Minibinder design against an adenine-specific DNA methyltransferase

A histidine with another histidine on either side is the most distinctive residue of this site. It lies on a strand of the target, a site-specific DNA-methyltransferase (adenine-specific), beside helices bearing both hydrophobic and charged side chains.

Target sequence, possibly a single domain: MNNINKLLILFEQFAYTQNEAAALNDFLDYFLLAFRYHETAEEQKRALETLINHPKRELLSKMLIEVGELSENFNDPLGDLYETLISKGRNGQFFTPGPITDLLTALVYDSNAKQGDMVLDPACGSGRMLLSAAKRNRHQLFYGADIDPLCCKMALMNMLLHSLTGEIAHMDSLSNKFFKGYVIGTVLLNGHHHPYYKPFTDPEQSRIWLRSKENLSQEAVTDPSESMRQPSERGVQGNLFDEL

Starting binder, 67 residues with two helices: MFDDWDDEDFKSDPDGGFISGFIDLLKALDKILKDDDDDDDEDKFEKQLDKFLELRQKAFDEIKKRE

All structures and outcomes here reflect how a computational model sees the interface, and none is a laboratory measurement. Each candidate is built from and compared with the reference, the best design up to that point.

With lysine in place of Gly16 and glutamate in place of Leu33, predicted binding rises. On the binder's first helix, Leu33 rests against the target's Arg57 and Glu58, whereas glutamate forms a salt bridge with Arg57. Loop position 16 only grazes the target's His192 either way. The charge pairing is the likelier cause, though neither replacement is tested alone. Both enter the reference.

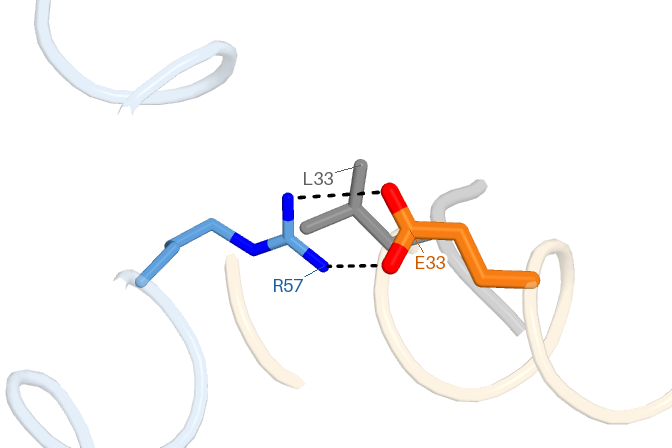
Glutamate in place of Leu33 beside Arg57, with the old side chain gray, the new one orange and target residues blue. The close-ups each come from a single predicted structure, whose polar contacts are dashed; the text follows the consensus of the predictions, so the two can differ.

With serine in place of Phe10, tyrosine in place of Asp30 and alanine in place of Arg56, interaction is predicted to be strongly disfavoured. The model cannot place this binder reliably. In the reference, Asp30 pairs with the target's Arg57, and Arg56, on the second helix, hydrogen-bonds to the target backbone at Ala34, Phe35 and Pro195. Phe10 has no stable contact at this stage. Losing either polar anchor could explain the result, and the reference stands.

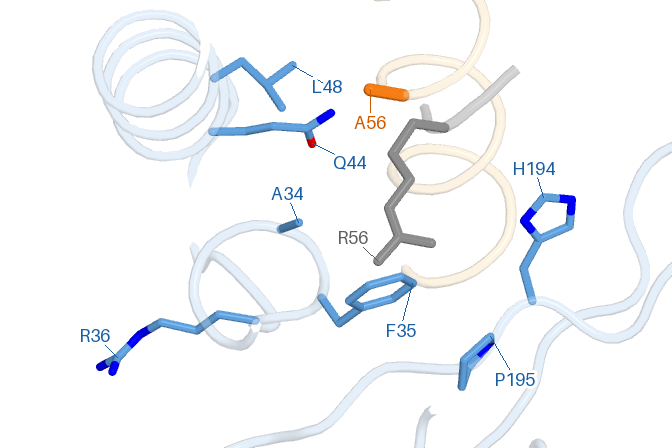
Alanine in place of Arg56, with the target's Ala34, Phe35, Gln44 and Pro195.

Tyrosine in place of Ile19, with isoleucine in place of Phe60, is predicted to stabilize the complex. On the first helix, tyrosine keeps isoleucine's contacts with the target's Phe35 and Leu161, reaches Phe31 and hydrogen-bonds to the Leu64 backbone. On the second, Ile60 retains the target's Tyr37 but gives up His38 and Gln44. The ring may fill its hydrophobic pocket better, but the pose also shifts, so the credit is uncertain. Both replacements are kept.

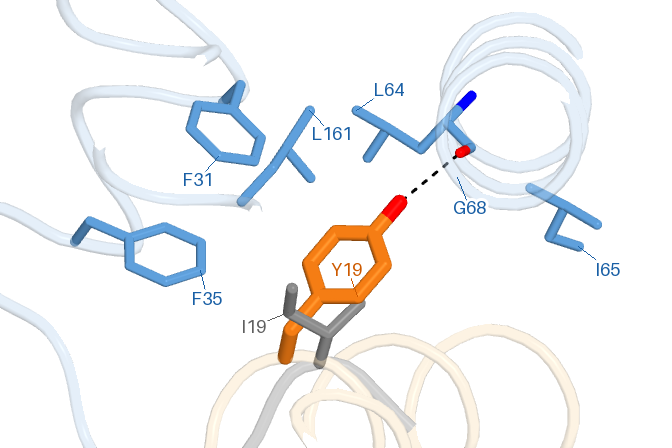
Tyrosine in place of Ile19 among the target's Phe31, Phe35, Leu64 and Leu161.

Next to the reference, a candidate with leucine in place of Ala28, alanine in place of Leu29 and arginine in place of Lys64 is expected to bind better. Arg64 keeps lysine's hydrogen bond to the backbone of the target's Glu39 and adds one to Tyr37, as its branched tip allows. Ala29 loses the target's Ile52, which binder Leu25 picks up, and its backbone hydrogen-bonds to Arg57. Position 28 makes no lasting contact. The added hydrogen bonds may account for the gain, and all three replacements carry forward.

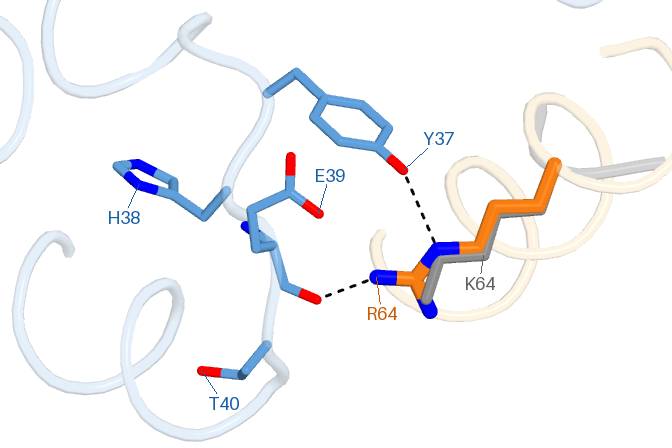
Arginine in place of Lys64 near the target's Tyr37 and Glu39.

With glycine in place of Asp13 and proline in place of Asp36, both in loops, modelled binding rises. Neither aspartate holds the target, nor does the proline. The Gly13 backbone, however, hydrogen-bonds to the target's His162, while binder Ser12 gains a bond to Asn73, and binder Asp15 and Gly17 to His192. Glycine's flexibility may let the loop settle against the surface. This becomes the reference.

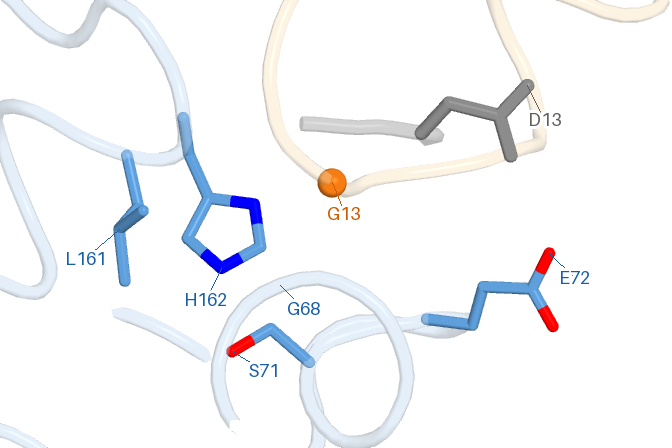
Glycine in place of Asp13 near the target's Leu161 and His162.

With methionine in place of Leu26, glutamine in place of Ala29 and phenylalanine in place of Glu33, interaction is computed to be heavily disfavoured. Met26 keeps the target's Tyr30 and Ser61 but loses Ile52 and Arg57. Gln29 touches both of those and hydrogen-bonds to Arg57, while Phe33 gives up the salt bridge and merely brushes that arginine. The loop bonds to the target's Asn73 and His162 also disappear. A neutral hydrogen bond may be a poor substitute for the charge pair, though the causes cannot be separated. The candidate is dropped.

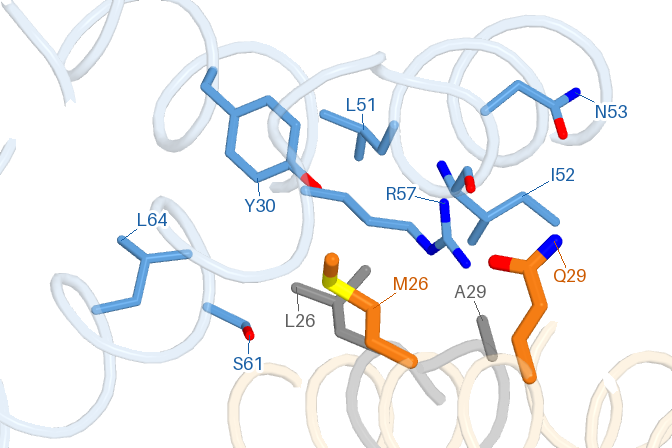
Methionine in place of Leu26 and glutamine in place of Ala29, with the target's Tyr30, Ile52, Arg57 and Ser61.

Valine in place of Phe22, with leucine in place of Phe52, stabilizes the predicted complex. Phe22 lies against the target's Ala34, Leu48 and Leu51, and Phe52 against Leu48, whereas the smaller side chains hardly reach that surface. Elsewhere, binder Phe2, Trp5 and Leu25 gain contacts with the target's His139, Leu188 and Ile52, respectively. The local contacts do not explain the improvement, although less bulk might let the binder seat differently. Both replacements join the reference.

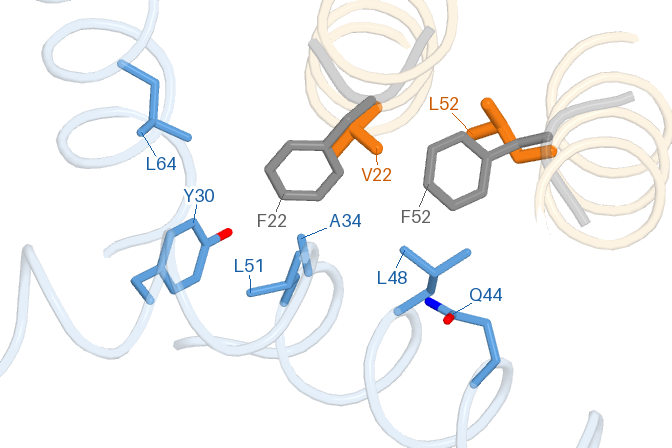
Valine in place of Phe22 and leucine in place of Phe52, with the target's Ala34, Leu48 and Leu51.

Against the reference, a candidate with arginine in place of Lys51 and valine in place of Ala59 is predicted to bind about equally well. Position 51 stays clear of the target. Val59 adds the target's Val187 to alanine's contact with His194, but binder Trp5 loses Leu188 and binder Asp15 loses His192, perhaps cancelling the gain. The reference is unchanged.

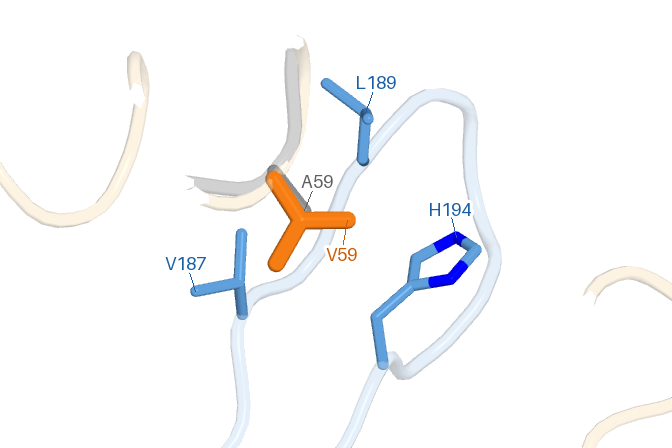
Valine in place of Ala59 beside the target's Val187 and His194.

With serine in place of Lys58 and asparagine in place of Glu67, predicted binding stays about level. Position 58 only skims the target's Leu189 in either form. Asn67 loses the salt bridge to the target's Lys198, suggesting that this pair at the binder's tip contributes little. Neither replacement is kept.

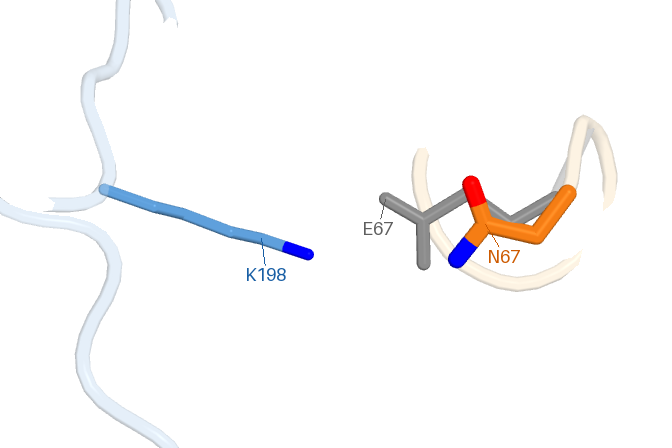
Asparagine in place of Glu67, with the target's Lys198.

With proline in place of Asp15, lysine in place of Asp24 and phenylalanine in place of Leu55, interaction is expected to be largely unaffected. Proline trades hydrogen bonds with the target's His192 and His193 for contact with Leu161. Phe55 keeps the target's His194 and adds Leu189, while position 24 remains out of contact. New hydrophobic packing may offset the lost bonds. The reference stays.

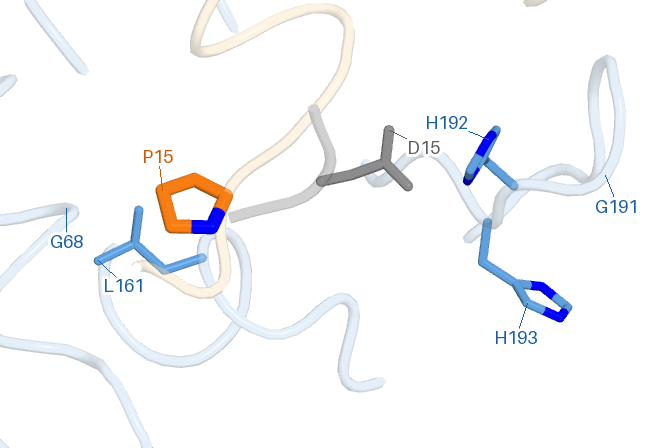
Proline in place of Asp15 near the target's Leu161, His192 and His193.

Isoleucine in place of Leu25, with glutamine in place of Leu49, leaves the modelled complex about as stable. The leucines lean on the target's Ile52 and Leu48, respectively, and their successors touch that helix only lightly. This packing appears to tolerate loosening. The candidate is set aside.

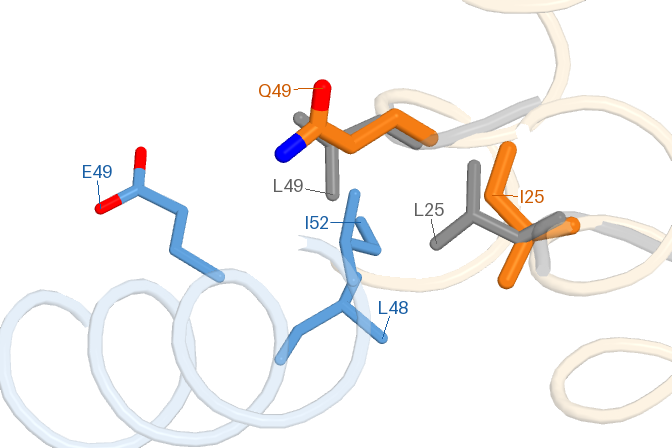
Glutamine in place of Leu49 and isoleucine in place of Leu25, with the target's Leu48, Glu49 and Ile52.

Compared with the reference, a candidate with leucine in place of Tyr19 and threonine in place of Leu25 is predicted to bind about as well. Leu19 keeps the target's Phe31 and Phe35 but loses Leu161 and Leu64, hydrogen bond included. Thr25 still meets the target's Ile52. Hydrophobic contact with the phenylalanines may be enough at position 19. Neither replacement is adopted.

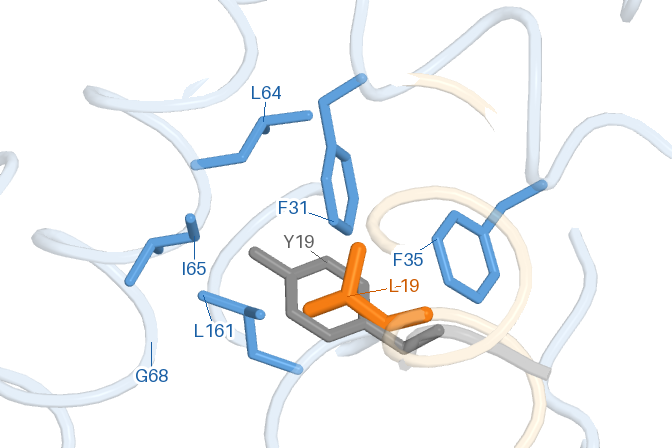
Leucine in place of Tyr19 beside the target's Phe31 and Phe35.

With phenylalanine in place of Trp5 and isoleucine in place of Phe10, computed binding stays roughly level. Phe5 lets go of the target's Thr186, Leu188 and His193. Ile10 keeps its backbone hydrogen bond to the target's Arg138 but no longer packs there or on His139 and His193. These loop aromatics seem to matter less than their contacts suggest. The reference holds.

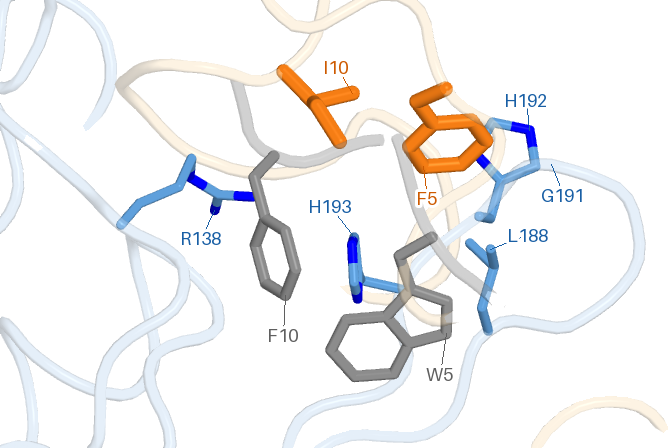
Phenylalanine in place of Trp5 and isoleucine in place of Phe10, with the target's Arg138, Leu188 and His193.

With glutamate in place of Asp15 and phenylalanine in place of Tyr19, interaction is predicted to be essentially unaffected. Glu15 loses the target's His192, keeps a hydrogen bond to the His193 backbone and gains a backbone bond with Leu161. Phe19 still meets the target's Phe31, Phe35 and Leu161 but lacks the hydroxyl to bond with Leu64, so that bond again looks dispensable. The reference is retained.

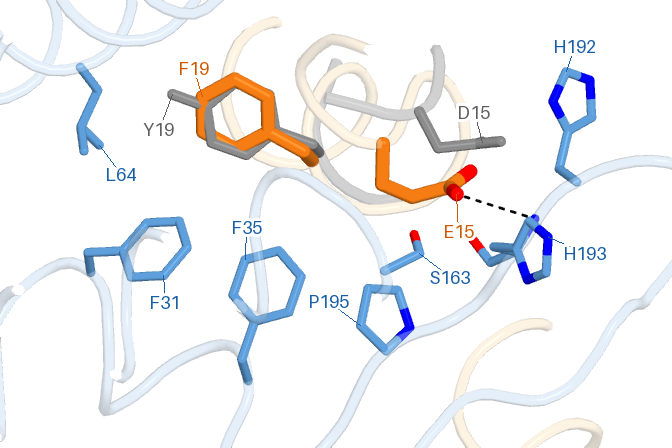
Phenylalanine in place of Tyr19 and glutamate in place of Asp15, with the target's Phe31, Phe35, His192 and His193.

Glutamine in place of Leu53, with leucine in place of Arg66, leaves the predicted complex about as stable as before. Gln53 keeps the target's Lys45 but loses Gln44 and Leu48, and position 66 is marginal to the target's Val187 either way. Packing here again seems forgiving. Neither replacement carries forward.

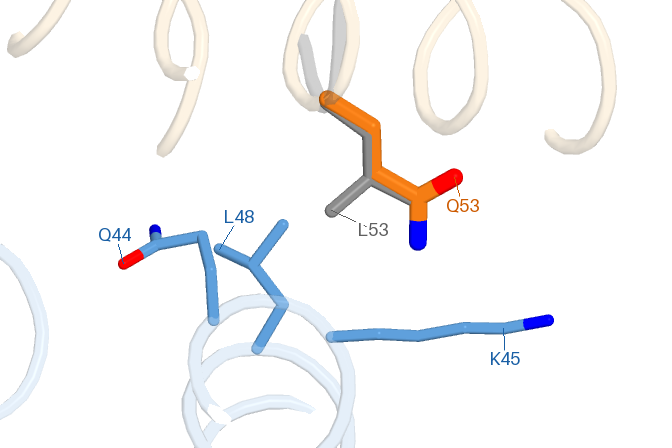
Glutamine in place of Leu53 near the target's Gln44, Lys45 and Leu48.

The best design overall is the candidate that introduces Val22 and Leu52. It also carries Gly13, Lys16, Tyr19, Leu28, Ala29, Glu33, Pro36, Ile60 and Arg64. It is predicted to bind far better than the start, and its interface is modelled with confidence.

Final sequence: MFDDWDDEDFKSGPDKGFYSGVIDLLKLADKIEKDPDDDDDEDKFEKQLDKLLELRQKAIDEIRKRE

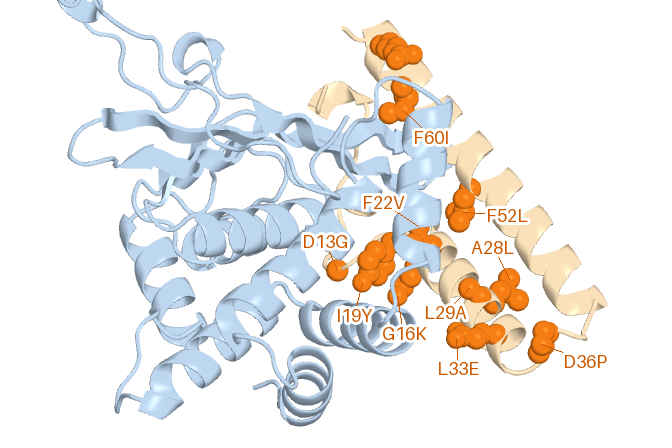
The final complex, with the target pale blue, the binder pale orange and side chains that differ from the start as orange spheres.

For this target, the predictions favor acidic side chains at binder positions 30 and 33 around the target's Arg57, with leucine at 26 and alanine at 29 alongside. They favor arginine at 56, bonding to the target backbone, and at 64, reaching the target's Tyr37 and Glu39. Binder position 19 wants a sizeable hydrophobic group against the target's Phe31 and Phe35, and tyrosine, phenylalanine and leucine all serve. Glycine suits position 13, where the loop meets the target's His162, and modest aliphatic residues suffice at 22, 52 and 60. Positions 5, 10, 15, 25, 49, 53 and 67 appear tolerant.

The changes to avoid are aromatics in place of the acids facing the target's Arg57 and removal of the binder's Arg56 side chain. Both large predicted losses involve such changes, although each comes bundled with other replacements, so no single residue is shown to be essential.